An arginine stands on a helix of the ribosomal processing cysteine protease Prp, from an unclassified Spirochaetota bacterium, with acidic and nonpolar side chains around it. This site is the target of the nanobody below. Every structure and outcome described here is computed, and none has been measured.

Target sequence: MIDIRLEIRRECLYVRAQGHSLFDKKGQDLVCCAVSTLVDSWFLSSDKLGGGKCEASRKDGFFEAEVSRTEKNDLLFRSLAVSLIPFSEQYPSHIKLCMEEKNGS

Starting nanobody: QVQLQESGGGLVQPGGSLRLSCAASGFTVLAADMRWYRQAPGEEREFVAFIEAFTSKTNYADSVKGRFTISRDNGKNTLYLQMNSLKPEDTAVYFCVADPPNRGESWGQGTQVTVSS

The predicted pose of the binder on its target:
């Protein structure tokens, strides 16, 4: 099970993914690889293209990142969500996706 | 399956206010571009308001700017249109429209708003 959290905050965009170590098995490795690639691509794109501050931390089975709010980073975050939502629906036993807005209406 | 259920329409005097609601199921409102459209008798459907997925950036038709506010409540998975300073020209059927990821555009059944003295 990969637990993914996407949060829109007033000053930043937040992504957390945890449970990577639980996907050592062959079939679970493919889902973990796909999710890891999407999240990594999002962070790299935000860092190289987004024009704002980006911070990340990584531990075994845990990834966490914050990027500042810019027009480009907002778009890249929406792009990540557009990809992750169908994955979470396709693999509900492997992916738990939570999406929240903080300080929003 | 995407479903949209509008409510809150009715008869109101000029200068009055109404709040329309659109309860959504089958997708997450936070993750979808959401719109309100309206259609007066004999007219084409007209864009009213837009709220962007995640960012909550908004855009409004010139005819309603400053009077109407689009918003959402993610906990209730519901879209709103607050309509103030209503005019007879605002009389129409109002439609909630959703464009969630990996799905086609979906329209509600509409709710009637009538502004009349």
């Amino acid at each position: 099970m990969i637990d993914i959290r996407l949060e829109i905050r007033r000053e930043c965009l937040y992504v957390r993914a945890q449970g990577h170590s639980l996907f050592d098995k062959k079939g679970q490795d493919l889902v973990c690889c796909a999710v890891s690639t999407l999240v990594d691509s999002w962070f790299l794109s935000s860092d190289k293209l987004g024009g704002g501050k980006c911070e990340a931390s990584r531990k075994d089975g845990f990834f966490e990142a914050e990027v500042s709010r810019t027009e480009k980073n907002d778009l890249l975050f929406r792009s990540l969500a557009v990809s992750l939502i169908p994955f979470s629906e396709q693999y509900p036993s492997h992916i738990k996706l939570c999406m929240e807005e903080k300080n929003g209406s | 399956q995407v479903q949209l259920q509008e409510s809150g329409g009715g008869l109101v005097q000029p200068g009055g206010s109404l709040r329309l609601s659109c309860a959504a199921s089958g997708f997450t409102v936070l993750a979808a571009d959401m719109r309100w459209y309206r259609q007066a008798p004999g007219e084409e459907r007209e864009f009213v308001a837009f709220i962007e997925a995640f960012t909550s950036k908004t855009n409004y038709a010139d005819s309603v700017k400053g009077r109407f506010t689009i918003s959402r409540d993610n906990g209730k998975n519901t879209l709103y249109l607050q309509m103030n300073s209503l005019k007879p020209e605002d009389t129409a059927v109002y439609f909630c429209v959703a464009d969630p990821p990996n799905r086609g555009e979906s329209w509600g059944q509409g709710t009637q708003v009538t502004v009349s003295s």

Numbering runs sequentially along each chain and follows no antibody scheme. All mutations are in the binder. Each variant is built on, and compared with, the best design so far, called the reference.

Problem: In CDR2, Lys57 only grazes the target's helix residues Glu71 and Asp74. What does K57S do?

Solution: The variant comes out behind in the prediction. Ser57 has no steady contact, and the binder's Phe54 and Pro101 lose their packing on the target's Phe77 and Val82, respectively. A long, positive side chain probably suits this acidic patch even when contact is light.

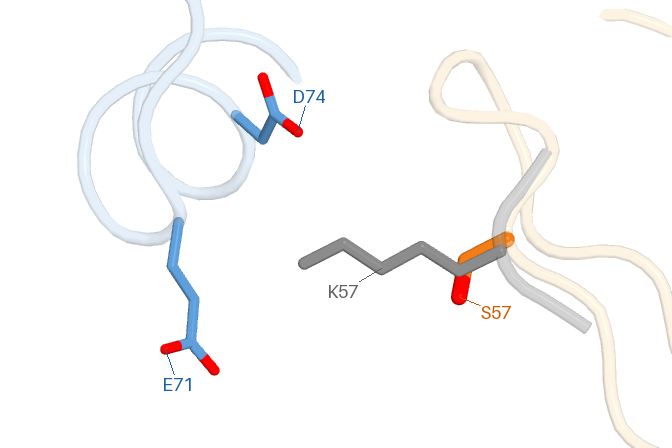
K57S beside the target's Glu71 and Asp74, with the old side chain gray, the new one orange and target residues blue. The close-ups each come from a single predicted structure, whose polar contacts are dashed; the discussion ignores those that don't recur across predictions.

Problem: Glu52 in CDR2 packs and forms a salt bridge with the target's Arg78, while Arg103 in CDR3 pairs with the target's Glu89. How do E52W and R103K fare together?

Solution: They are far inferior by the score. Lys103 keeps its salt bridge, whereas Trp52 only packs on Arg78, and the binder's Thr28 leaves the target's Met99. The lost charge pair is a plausible cause, though neither mutation is tested alone.

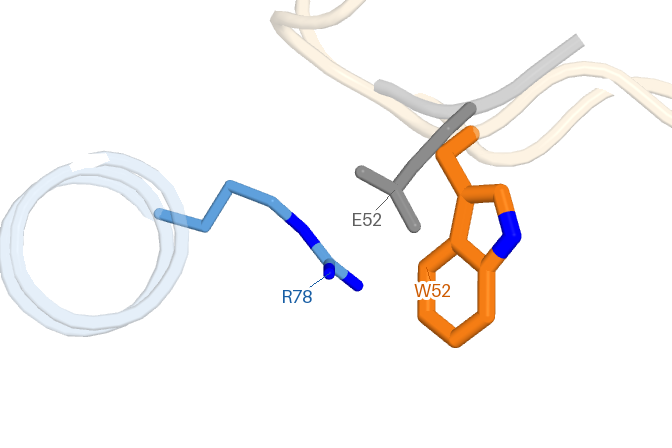
E52W with the target's Arg78.

Problem: Asp33 in CDR1 hardly reaches the target's Arg78, and Phe54 in CDR2 packs on the target's Phe77, Arg78, Ala81 and Met99. What follows from D33E with F54L?

Solution: This variant comes out ahead in the prediction and becomes the reference. Glu33 forms a salt bridge with Arg78, presumably through its extra reach, and Leu54 packs on the target's Ile8, Phe77 and Arg78. The binder's Thr55 gains packing on Arg78 and a backbone hydrogen bond to the target's Arg69, while Thr28 loses Met99. The credit cannot be divided between the mutations.

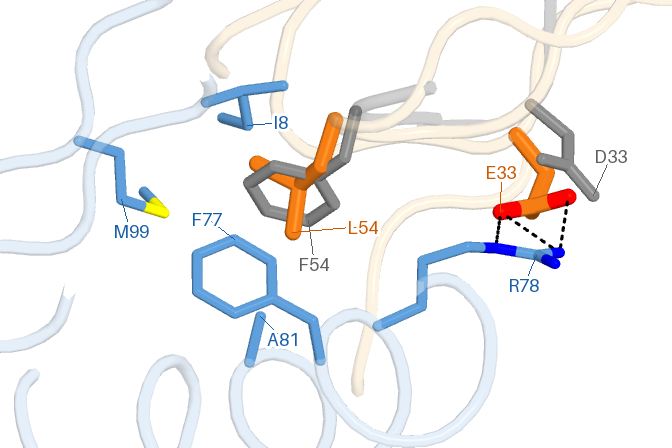
F54L and D33E among the target's Ile8, Phe77, Arg78, Ala81 and Met99.

Problem: Ser56 in CDR2 hydrogen-bonds to Glu101 on a target strand. S56T keeps the hydroxyl and adds a methyl group. What happens?

Solution: The variant falls far behind in the prediction. Thr56 merely brushes the target's Glu101 and Asn103, and the binder loses the Leu54 contact with Phe77 and the Thr55 bond to Arg69. A branched side chain here may push the loop out of position.

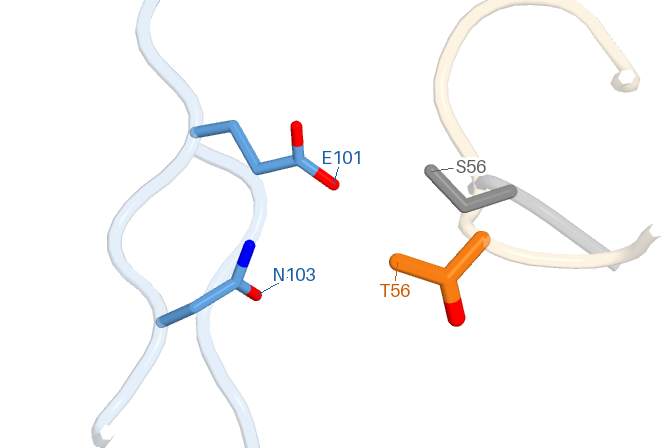
S56T near the target's Glu101 and Asn103.

Problem: The binder's Glu33 and Arg103 pair with the target's Arg78 and Glu89, and Pro101 in CDR3 rests on the target's Val82, Ile85 and Pro86. What is the effect of E33L, P101T and R103K?

Solution: By the score the variant is far inferior, and it cannot be placed reliably on the target. Leucine cannot form a salt bridge, and threonine brings a hydroxyl to a nonpolar patch, but the blame cannot be assigned.

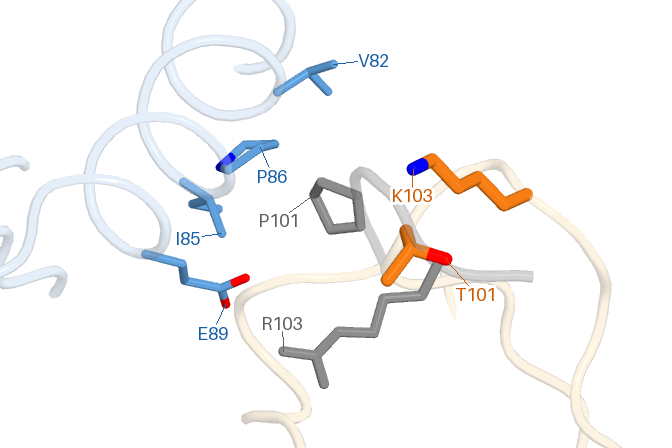
P101T and R103K laid onto the reference pose, with the target's Val82, Ile85, Pro86 and Glu89.

Problem: The binder's Leu54 packs on the target's Ile8, Phe77 and Arg78, and Ser56 bonds to the target's Glu101. How does L54F with S56G compare?

Solution: It comes out about level, and the reference stays. Phe54 keeps those contacts and adds the target's Ala81, Gly56 has no steady partner, and the binder's Thr55 loses Arg69 and Arg78. Either nonpolar residue seems acceptable at 54 and the serine's bond dispensable, although opposing effects could cancel.

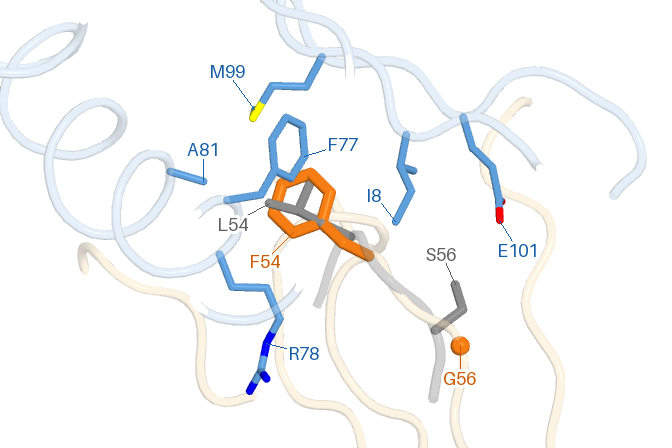
L54F and S56G with the target's Ile8, Phe77, Arg78, Ala81, Met99 and Glu101.

Problem: L54Q puts an amide where the binder's leucine meets the target's Ile8, Phe77 and Arg78. What is the result?

Solution: The variant lands far behind in the prediction, with no dependable binding mode. Glutamine is close to leucine in size, so the likely cost is burying a polar group in a largely hydrophobic pocket.

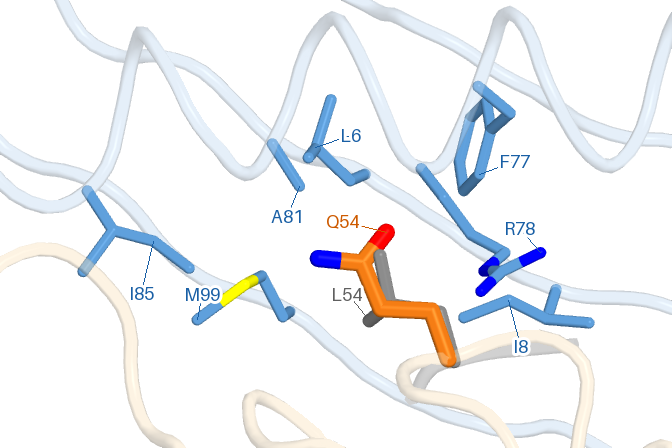
L54Q laid onto the reference pose, near the target's Ile8, Phe77, Arg78, Ala81 and Met99.

Problem: Thr55 in CDR2 makes a backbone hydrogen bond to the target's loop residue Arg69 and packs on the target's Asp74 and Arg78. How does T55S fare?

Solution: It is far inferior by the score, and its placement is uncertain. Serine lacks only a methyl group, which suggests that this methyl supplies important packing or steadies the loop.

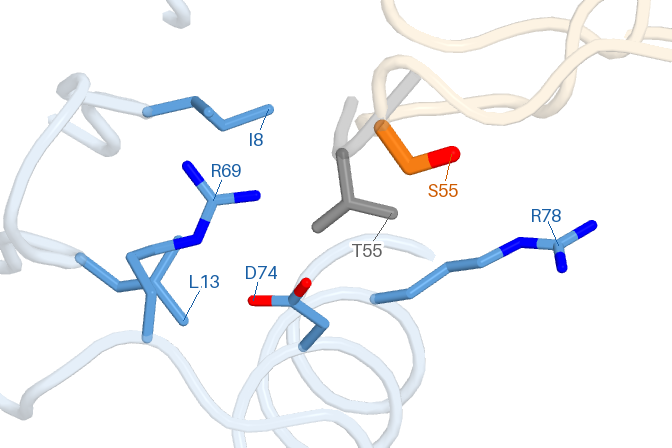
T55S with the target's Ile8, Leu13, Arg69, Asp74 and Arg78.

Problem: In the present reference, the binder's Lys57 forms a salt bridge with the target's Glu71. What does K57R do?

Solution: The variant is superior by the score and becomes the reference. Arg57 packs on Glu71 and forms a salt bridge with the target's Asp74, so its broad guanidinium group probably serves this acidic patch better. The binder's Leu54 trades Arg78 for the target's Met99, and the binder's Glu52 now lies close to the like-charged Asp74.

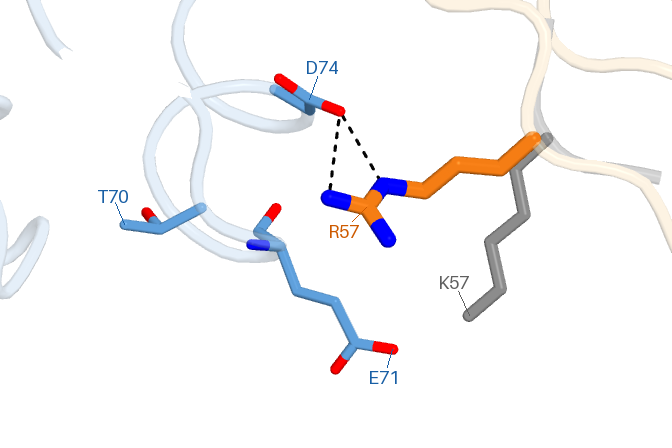
K57R with the target's Thr70, Glu71 and Asp74.

Problem: Thr28 in CDR1 has no steady contact, Ser56 bonds to the target's Glu101, and Asn102 in CDR3 packs on the target's Pro86 and bonds to its Glu89. What comes of T28K, S56A and N102G?

Solution: Together they come out ahead in the prediction and are carried forward. Lys28 has no steady partner, Ala56 only grazes Glu101, and Gly102 only grazes Pro86. The contacts do not explain the gain, but the lost hydrogen bonds appear not to be essential.

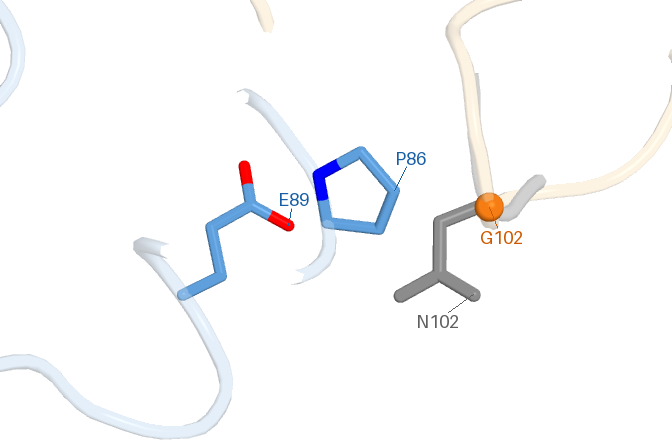
N102G with the target's Pro86 and Glu89.

Problem: Ala53 in CDR2 lightly touches the target's Arg78, Pro101 covers the target's Val82, Ile85 and Pro86, and Arg103 pairs with the target's Glu89. How do A53V, P101N and R103K fare?

Solution: The prediction puts them far behind and finds no trustworthy pose. Asparagine may suit proline's nonpolar patch poorly, but the other mutations could also be responsible.

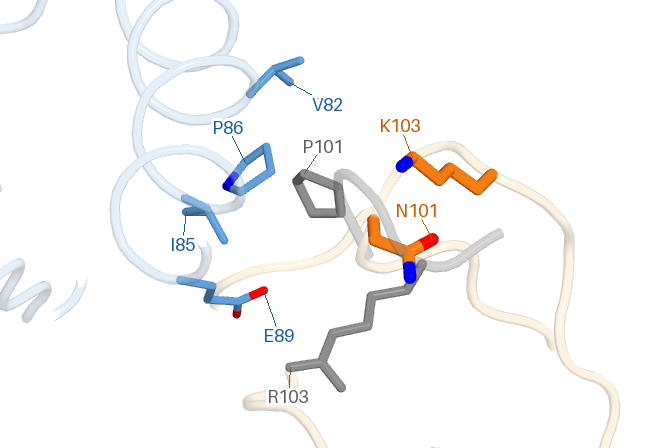
P101N and R103K laid onto the reference pose, with the target's Val82, Ile85, Pro86 and Glu89.

Problem: The binder's Leu54 sits against the target's Ile8, Phe77 and Met99, and Thr55 against the target's Arg69, Asp74 and Arg78. What happens with L54Y and T55R?

Solution: The variant is far inferior by the score and has no settled position. Tyrosine may bury a hydroxyl, and the new arginine may be crowded or repelled by the target's arginines. Either could suffice.

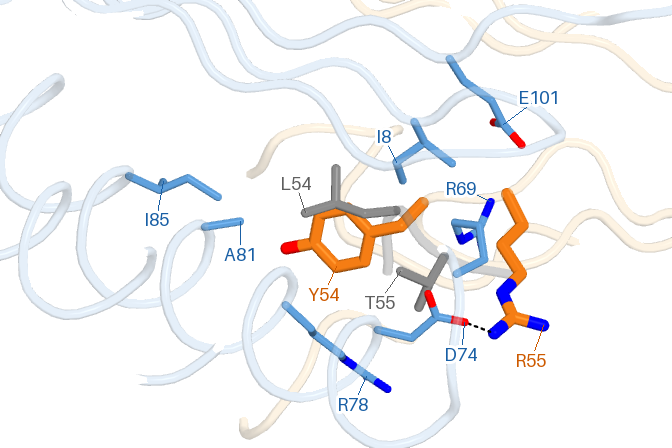
L54Y and T55R near the target's Ile8, Arg69, Asp74, Arg78 and Ala81.

Problem: Ala31 in CDR1 packs on the target's Met99, and Pro101 on the target's Val82, Ile85 and Pro86. What do the larger side chains of A31I and P101W bring?

Solution: The variant comes out behind in the prediction. Ile31 adds Ile85, and Trp101 exchanges Pro86 for the target's Ala81. However, the binder's Leu30 loses the target's Glu100, and Arg103 loses its salt bridge to Glu89. The extra bulk may displace neighbouring contacts.

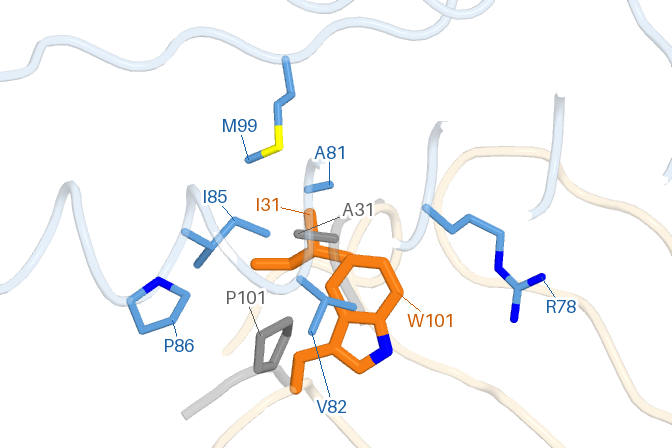
P101W and A31I with the target's Ala81, Val82, Ile85, Pro86 and Met99.

Problem: Leu30 in CDR1 lies along the target's Met99, Glu100 and Glu101, the binder's Ala56 grazes Glu101, and Arg103 pairs with the target's Glu89. What is the effect of L30A, A56V and R103I?

Solution: By the score they are far inferior, and no pose is convincing. Each is suspect: alanine offers less packing, valine branches as threonine did at 56, and isoleucine has no charge.

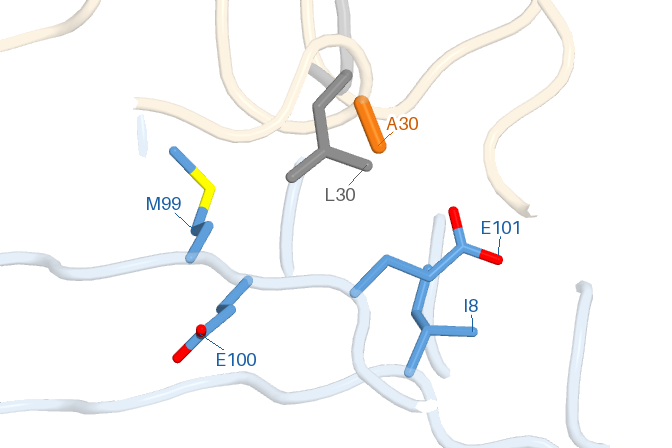
L30A with the target's Ile8, Met99, Glu100 and Glu101.

Problem: The binder's Arg57 packs on the target's Glu71, pairs with its Asp74 and here also bonds to the backbone of its Thr70. How does R57T compare?

Solution: It is inferior by the score. Thr57 scarcely reaches Asp74. At the target's Arg78, the binder's Glu33 loses its salt bridge and Thr55 swaps packing for a hydrogen bond. Easing the like-charge approach of Glu52 to Asp74 does not compensate. As with serine, length and charge seem to be missed.

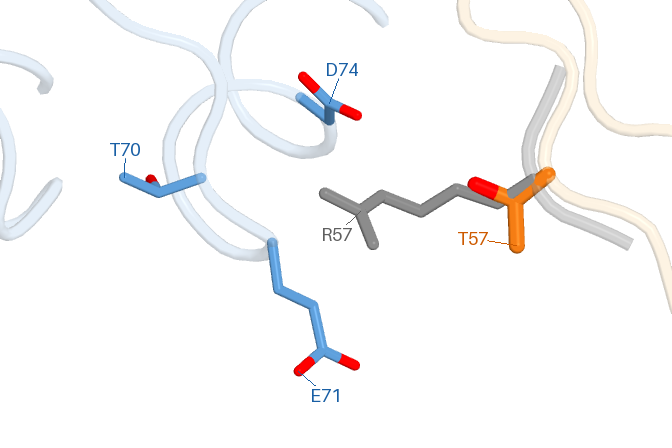
R57T with the target's Thr70, Glu71 and Asp74.

Problem: The binder's Leu54 contacts the target's Ile8, Phe77 and Met99, and Pro101 the target's Val82, Ile85 and Pro86. What follows from L54Y with P101W?

Solution: The pair comes out far behind in the prediction, without a reliable pose. Trp101 still allowed a pose alongside Ile31, so suspicion leans toward the tyrosine, though it is never tested alone.

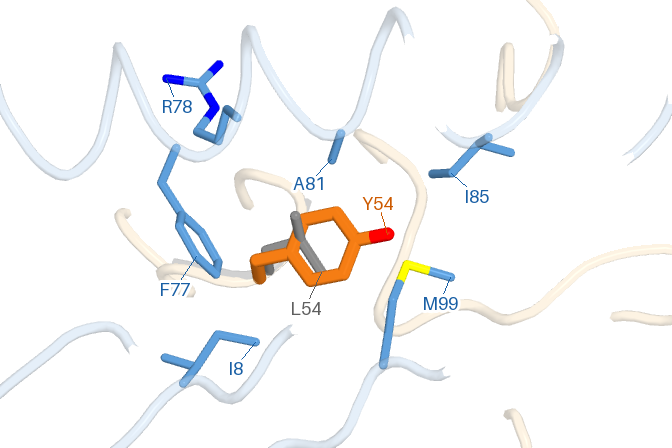
L54Y laid onto the reference pose, among the target's Ile8, Phe77, Arg78, Ala81, Ile85 and Met99.

The best design overall carries T28K, D33E, F54L, S56A, K57R and N102G. It is far superior to the start by the score, and its interface is predicted with confidence.

Final nanobody: QVQLQESGGGLVQPGGSLRLSCAASGFKVLAAEMRWYRQAPGEEREFVAFIEALTARTNYADSVKGRFTISRDNGKNTLYLQMNSLKPEDTAVYFCVADPPGRGESWGQGTQVTVSS

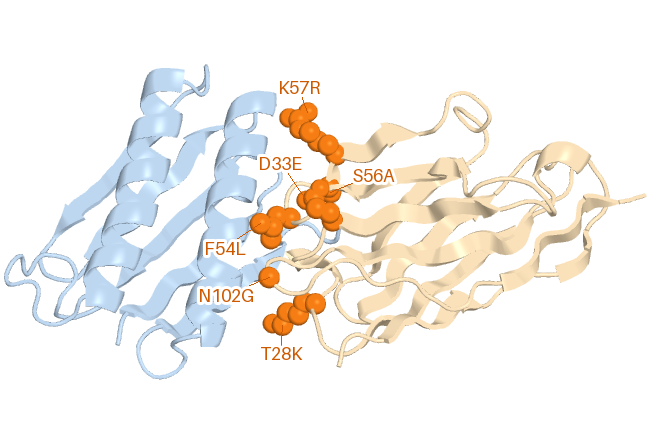
The whole final complex, with the target pale blue, the binder pale orange and the side chains that differ from the start as orange spheres.

The predictions favor a binder with nonpolar packing flanked by matched charges. The target's Arg78 is met by acids at binder positions 33 and 52, its Glu71 and Asp74 by a long positive residue at 57, preferably arginine, and its Glu89 by Arg103. The target's Glu101 is held by the framework residues Arg72 and Asn74, which no variant changes.

For packing, the predictions favor leucine, or perhaps phenylalanine, at binder position 54 against the target's Ile8 and Phe77, with threonine at 55. The binder's Leu30 and Ala31 cover the target's Met99, and Pro101 fits the patch of Val82, Ile85 and Pro86. Position 56 does best when small and unbranched.

The clearest things to avoid are glutamine at 54, serine at 55, threonine at 56 and short, neutral residues at 57. Tyrosine at 54 and replacements of Glu52, Pro101 or Arg103 are also disfavored in the predictions, though only in combination with other mutations.